# A nanobody against a bacterial glutaredoxin

The starting design is a nanobody that sits with its CDR2 against a helix of the target, a glutaredoxin from Gammaproteobacteria, while CDR1 and CDR3 meet a neighbouring loop. All structures and outcomes here are computed, and no experiment backs them.

Target sequence: MSEIIIYAKDYCPYCKTAKALMKSLNWQFHEIDVTHNATAFAEMVSLSQRKTVPQIFIKGEHIGGCDDFKAYLKQRGALSVSGDE

Starting nanobody: QVQLQESGGGLVQAGGSLRLSCAASGSDISIYAVDWDRQAPGKQRELVATINDDGLTAYADSVKGRFTISRDNAKNTVYLQMNSLKPEDTAVYYCNAARVDDLLGEQDYWGQGTQVTVSS

Folding the sequences together gives this model.
Amino acid sequence: MSEIIIYAKDYCPYCKTAKALMKSLNWQFHEIDVTHNATAFAEMVSLSQRKTVPQIFIKGEHIGGCDDFKAYLKQRGALSVSGDE
Amino acid sequence: QVQLQESGGGLVQAGGSLRLSCAASGSDISIYAVDWDRQAPGKQRELVATINDDGLTAYADSVKGRFTISRDNAKNTVYLQMNSLKPEDTAVYYCNAARVDDLLGEQDYWGQGTQVTVSS
Repeated sequence: MSEIIIYAKDYCPYCKTAKALMKSLNWQFHEIDVTHNATAFAEMVSLSQRKTVPQIFIKGEHIGGCDDFKAYLKQRGALSVSGDE
Repeated sequence: QVQLQESGGGLVQAGGSLRLSCAASGSDISIYAVDWDRQAPGKQRELVATINDDGLTAYADSVKGRFTISRDNAKNTVYLQMNSLKPEDTAVYYCNAARVDDLLGEQDYWGQGTQVTVSS
């Protein structure tokens, strides 16, 4: 069973960003494409109370969209800023 | 930037119907995912119905079969048809338009709300 679920669309730059971050961390994830899938879209809305993609769940907890995912990573030290700091 | 104006709220007896309108200006409503949210006094705001930019719809369980969301792109307006109204549907109803833009990021715009009161 996947620990990470991402709801996404085909033409979604922030979805690509979130998936790229997961891949860079070697995190496994299950992608649910809502582009032409009314059932998946309704499921995403029901679980997240949000209507835009991406929506990310980790172990069943709703993390949020791409910006929320980046914040989640920063709080856990998984996303660093440039060496300029 | 889109501006949203709700209308169509009011007082109605239980079992009655209302149609809410969310008129958009400043941008084409069709590029947004639009929802109707409601907030009753002392409750958290809840998503009631949504229609995304691809035309897919979703509804809260409490309103399925009674409410219908639709979009008229020619009028730049999103509607919520509310049938078989119950006192529990009493709330302020808000229109929300959201999208994720590759230049502007996440955009989220709210209307001012319209009161719906259902008497028993």

Residues are numbered sequentially along each chain, with no antibody numbering scheme. The binder's T50, N52, L56 and A58, with framework L47, cover the target's helical patch of A38, F41, A42 and V45. The target's K51 lies against the binder's A33, forms a salt bridge with D35 and hydrogen-bonds to N96. The binder's D53 and D54 pair with the target's K9, and V100 rests on the target's Y14.

Every edit is to the binder. Each mutant is built on and compared with the baseline, the best design so far.

## Around the target's K51 and F41

How would you characterise the impact of D35Q+T50E on the bound state?

It is predicted to be destabilised, and no reliable pose emerges. In CDR1, glutamine removes the charge that D35 offers the target's K51. In CDR2, glutamate puts a charge where T50 lies against the target's nonpolar F41 and V45. Either could be costly, and this mutant cannot separate them.

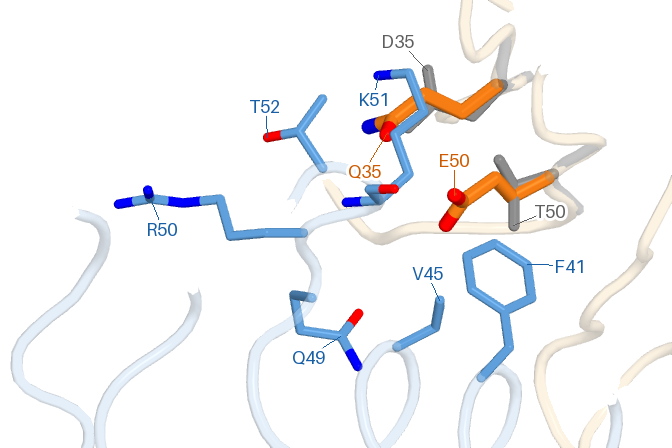
D35Q+T50E is overlaid on the baseline pose near the target's F41, V45 and K51, with old side chains gray, new ones orange and target residues blue. Each close-up shows one of several predicted models, with close polar atoms joined by dashes; the discussion ignores those that don't recur across predictions.

What is the call on A98Y+R99K: keep, cut or indifferent?

Cut, as predicted binding worsens. In the baseline's CDR3, A98 grazes the target's K51 and T52, and R99 grazes T52. The mutant has no dependable placement to inspect. Lysine preserves the charge, while a tyrosine ring may crowd the target's loop, though that is only an inference.

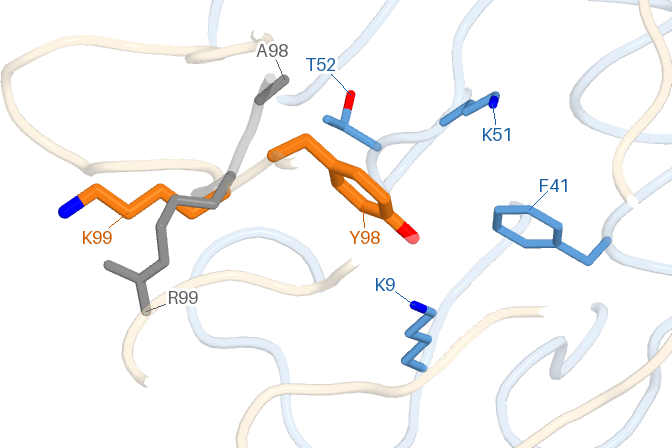
A98Y+R99K is shown with the target's K9, F41, K51 and T52.

Before D28I+T57I+A98S goes on the order sheet, does it hurt binding?

Yes, binding is expected to suffer. D28 in CDR1 has no lasting contact, T57 in CDR2 only brushes the target's F41 and A42, and A98 lies at the edge of the target's K51 and T52. The mutant's pose is uncertain, and such faint contacts do not explain the loss.

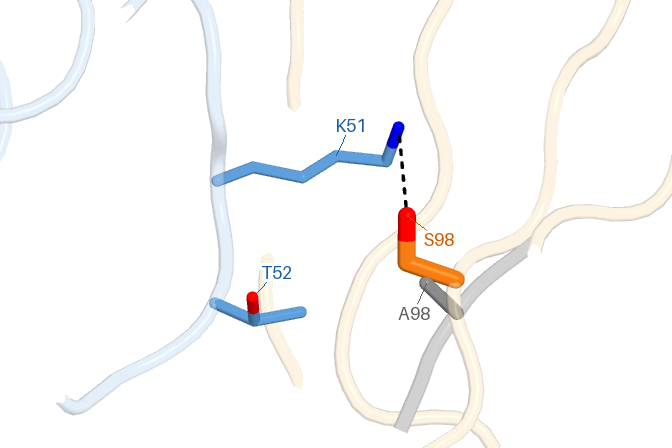
A98S is shown beside the target's K51 and T52.

Would L56V+T57L+D102F tighten or loosen the grip on the target?

Loosen it, by prediction, with no convincing pose. L56 lies on the target's A38 and F41, which a shorter valine may struggle to reach. The other edits put hydrophobic groups at marginal sites, T57 beside the helix and CDR3's D102 beside the target's P13. No single edit can be blamed.

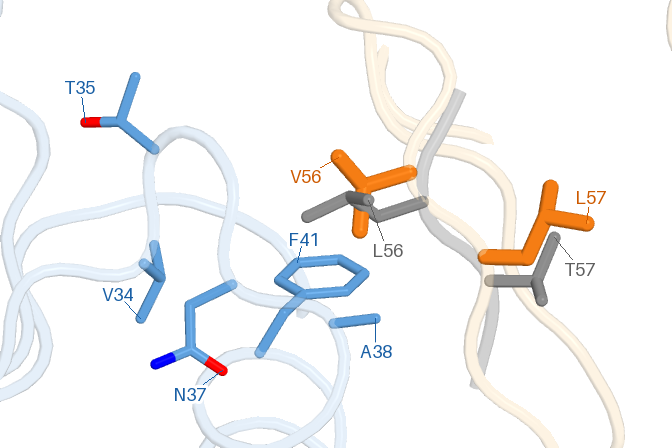
L56V+T57L is shown near the target's T35, A38 and F41.

## CDR3 and the helix-facing side of CDR2

What does V100D do to the bound state?

It is predicted to be greatly stabilised. V100 in CDR3 rests on the target's Y14, whereas D100 sits against the target's K9, T52 and V53, forming a salt bridge with K9 and a hydrogen bond to the V53 backbone. A short acidic side chain seems well suited to a site offering both a positive charge and an available backbone group. V100D joins the baseline.

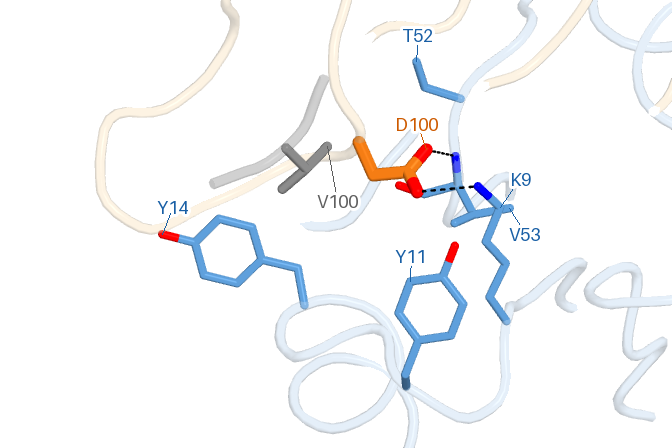
V100D is shown among the target's K9, Y11, Y14, T52 and V53.

Is A58Y+L103V one to keep, cut or shrug at?

Keep, since modelled binding improves. A58 touches the target's F41, A42 and V45, while the larger Y58 lies along A42, V45 and S46. In CDR3, V103 only skims the target's Y14, losing the backbone hydrogen bond made by L103. The binder's L47 and T50 also leave the target's V45 and gain contact with Q49 and K51, respectively. The ring's coverage of the helix plausibly helps, but the credit belongs to the pair, and both edits carry forward.

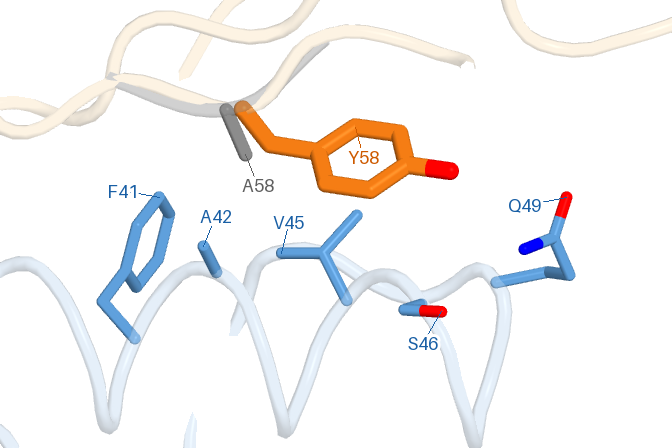
A58Y is shown against the target's F41, A42, V45, S46 and Q49.

Would ordering N52S+D102F mean giving up some binding?

Yes, a great deal, according to the prediction. S52 in CDR2 still meets the target's F41, as N52 does, and F102 has as little contact with the target's Y14 as D102. The visible change is at the binder's D54, which abandons its salt bridge with the target's K9 for contacts with H36. Shortening residue 52 might let CDR2 shift, but the phenylalanine could also contribute.

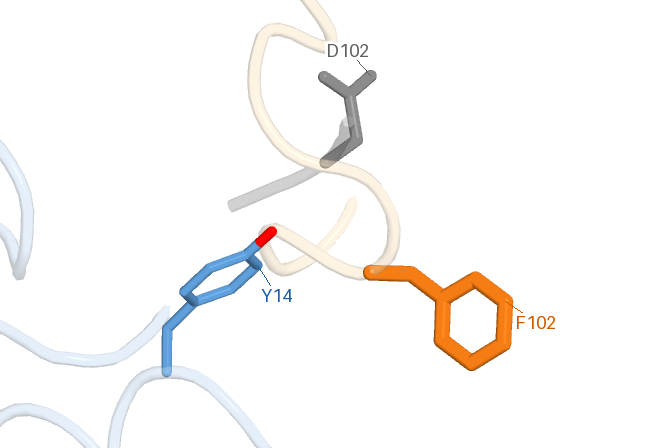
D102F is shown near the target's Y14.

Does D101V make the grip tighter or looser?

Much looser, in the model. D101 in CDR3 lies against the target's Y14, whereas V101 contacts the target's C12. Next door, the binder's D100 stops packing on the target's V53, and its hydrogen bond there gives way to one between the two backbones. A branched, nonpolar residue at 101 appears to unsettle its neighbour.

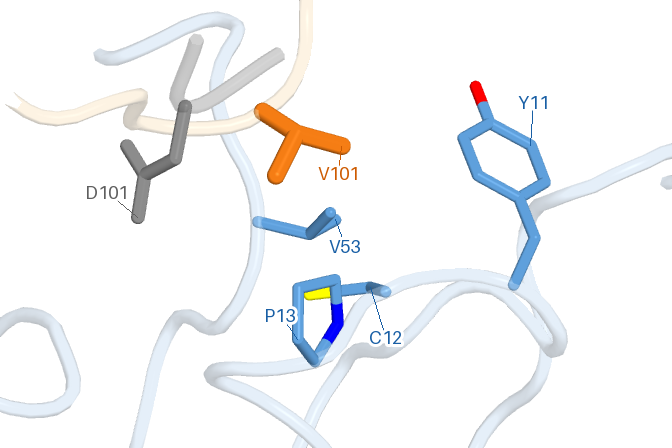
D101V is shown with the baseline overlaid on the new pose, near the target's Y11, C12, P13 and V53.

How does the bound state respond to Y58V+N96Q+D101Y?

It is predicted to be severely destabilised, leaving no trustworthy pose. Valine gives up the ring that covers the target's A42, V45 and S46. Glutamine lengthens the side chain that hydrogen-bonds to the target's K51, and tyrosine replaces a small acid beside the target's Y14. With all these contacts altered together, the cause stays open.

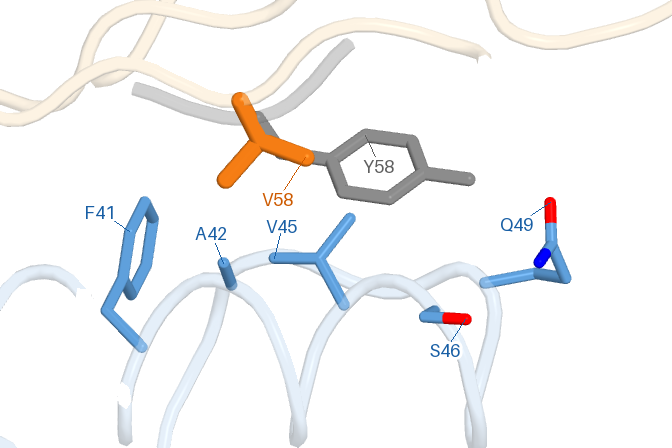
Y58V is shown by the target's F41, A42, V45, S46 and Q49.

Keep, cut or indifferent on T50V+D54E+D102R?

Keep, for computed binding improves. V50 retains the contacts of T50 with the target's F41 and K51, but swaps a hydroxyl for a methyl, which may better suit the aromatic ring and the lysine's hydrocarbon stem. E54 preserves the hydrogen bond from D54 to the target's Y11 but loses the K9 salt bridge. R102 hydrogen-bonds through its backbone to the target's Y14, which D102 hardly reaches. The gain is a joint result, and all three edits enter the baseline.

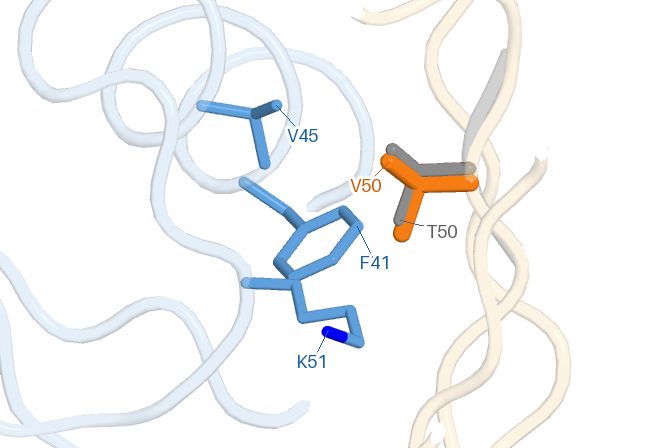
T50V is shown with the target's F41, V45 and K51.

## CDR1 and the outer part of CDR3

If V34T goes on the order sheet, is binding harmed?

No, it is predicted to be essentially neutral, so the baseline stands. Valine and threonine are similar in shape, and at this CDR1 position both make only glancing contact with the target's K51. The binder's D101 picks up contact with the target's P13, to no evident benefit.

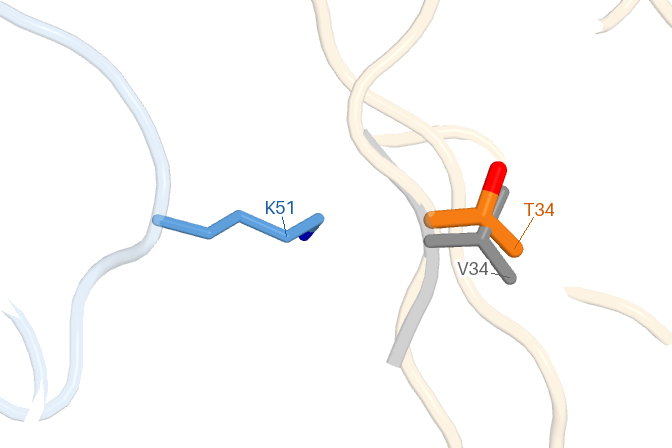
V34T is shown near the target's K51.

Is the grip tightened or loosened by R102K+L104Y?

Probably neither, the prediction suggests, and the edits are not kept. K102 makes the same backbone hydrogen bond to the target's Y14 as R102, a bond that needs no arginine side chain. L104 skirts the target's Y14 and D67, while Y104 settles against D67. That extra contact at the rim seems to add little.

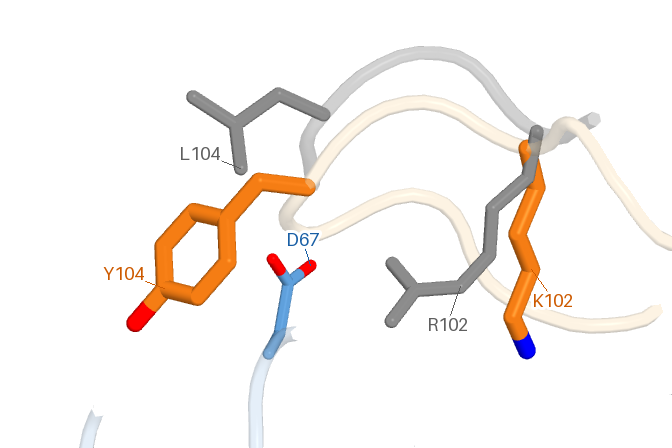
R102K+L104Y is shown with the target's D67.

## The centre and its rim

What effect does A33Y+N52I have on the bound state?

A strongly destabilising one is predicted, and the binder finds no dependable pose. A33 in CDR1 sits directly against the target's K51, where there may be little room for a ring. Isoleucine replaces the polar N52 with a branched hydrocarbon next to the target's F41. Either could disturb the fit.

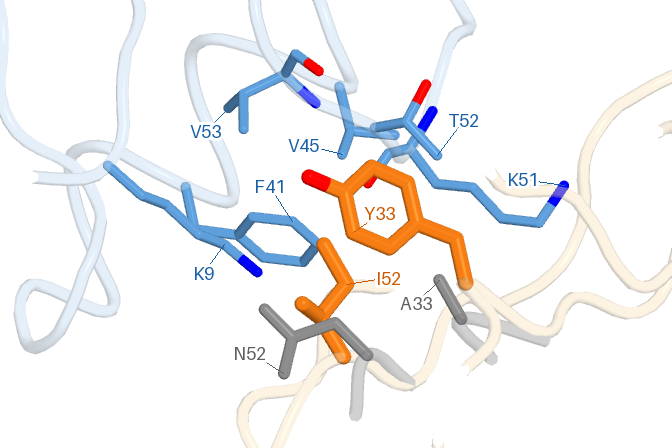
A33Y+N52I is overlaid on the baseline pose among the target's K9, F41, K51 and T52.

What is the verdict on V50Q: keep, cut or indifferent?

Cut, because predicted binding falls sharply and the pose becomes unreliable. V50 nestles against the target's F41 and K51, and glutamine is both longer and more polar. Since threonine is accommodated here and glutamate appears in another poorer mutant, this site seems to need a compact side chain.

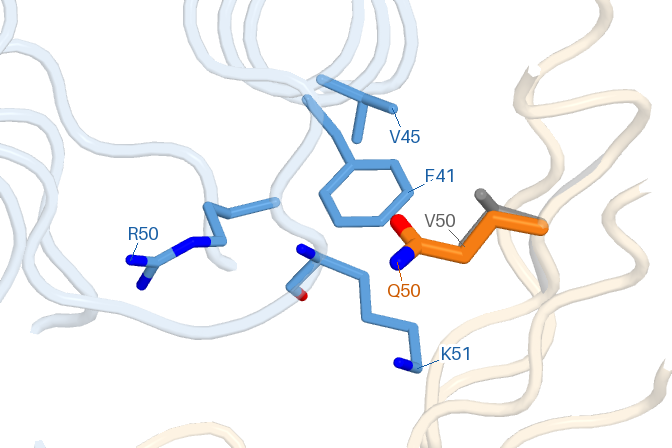
V50Q is overlaid on the baseline pose near the target's F41, V45, R50 and K51.

Before ordering A33Y+L104H, should we expect it to hurt binding?

Yes, the predicted loss is large. Where A33 touches only the target's K51, Y33 also reaches F41 and T52 and hydrogen-bonds to K9. However, the binder's D100 loses its packing against the target's K9, T52 and V53. H104 gives up the faint contacts of L104, while R102 gains contact with the target's Y14. The tyrosine may be crowding D100 out of its site, although A33Y is not tested alone.

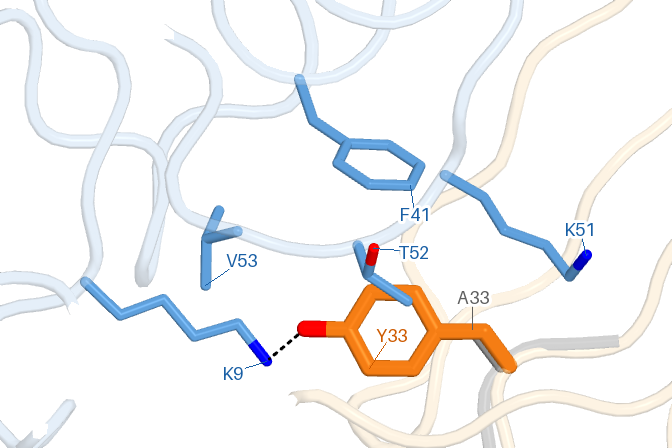
A33Y is shown among the target's K9, F41, K51, T52 and V53.

Would D101N+L104Y firm up the grip or slacken it?

Likely neither, as modelled, so the baseline is retained. D101 now only brushes the target's Y14, and N101 leans on the target's P13. Y104, like L104, stays at the fringe of the target's Y14. Set beside D101V, this suggests that a small polar side chain matters more at 101 than a negative charge.

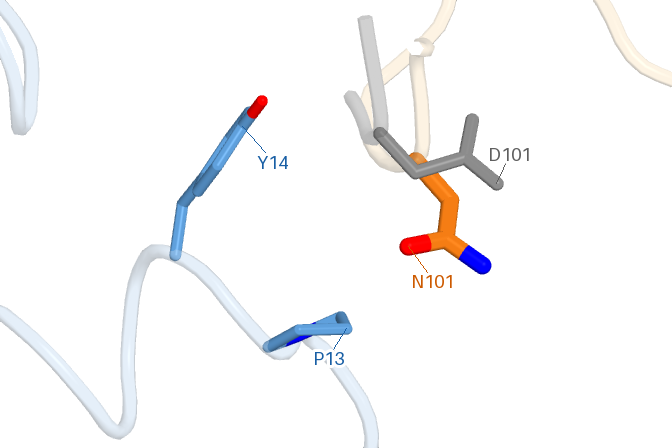
D101N is shown with the target's P13 and Y14.

How would you describe the impact of E54D on the bound state?

It is predicted to be about unaltered, and E54 stays. Aspartate keeps the hydrogen bond to the target's Y11 and restores the salt bridge with K9, while the binder's D100 loses contact with the target's T52. Either acid serves, which suggests that the earlier gain from T50V+D54E+D102R comes mainly from one or both of the other edits.

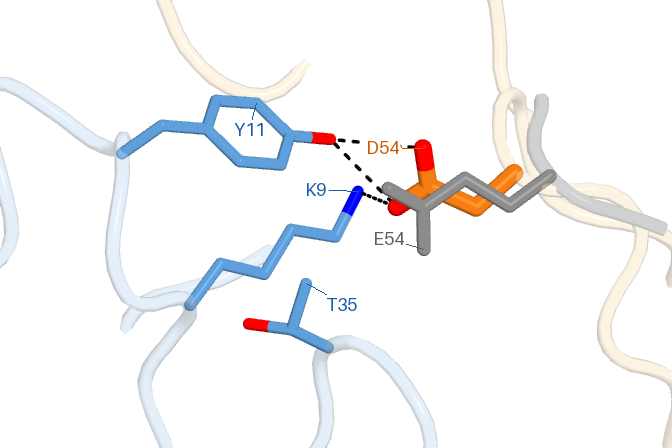
E54D is shown near the target's K9, Y11 and T35.

## What this target wants

The best design carries T50V+D54E+A58Y+V100D+D102R+L103V. Its interface is modelled with confidence, and it is predicted to bind far better than the start.

Final nanobody: QVQLQESGGGLVQAGGSLRLSCAASGSDISIYAVDWDRQAPGKQRELVAVINDEGLTYYADSVKGRFTISRDNAKNTVYLQMNSLKPEDTAVYYCNAARDDRVLGEQDYWGQGTQVTVSS

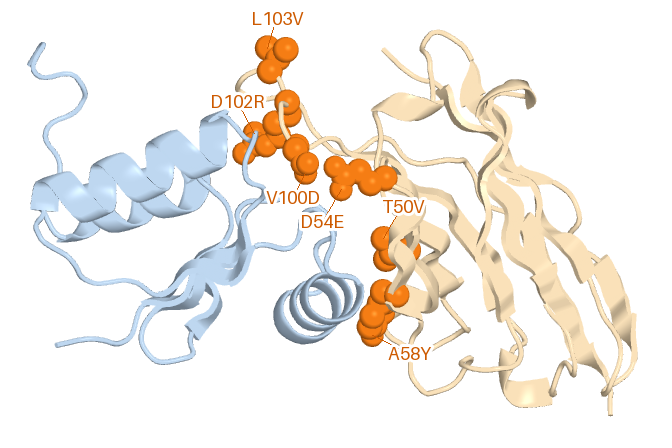
The final complex has the target in pale blue, the binder in pale orange and the side chains that differ from the start as orange spheres.

The predictions most clearly favor aspartate at binder position 100, where it pairs with the target's K9 and bonds to the V53 backbone. Binder D53 adds another salt bridge to K9, and either acid at 54 can reach the target's Y11. The target's K51 is held by a small A33, an acidic D35 and a polar N96, none of which is tested in isolation.

Against the target's helix, the favored binder has a compact valine at 50, N52 and L56 on F41, and a tyrosine at 58 spanning A42, V45 and S46. Near the target's Y14, it has a small polar residue at 101 and arginine or lysine at 102. Binder positions 34 and 104 show some tolerance.

The predictions argue against long polar side chains at 50, valine at 101 and, less certainly, bulk at 33. New contacts that come at the expense of the binder's D100 appear to be a poor trade.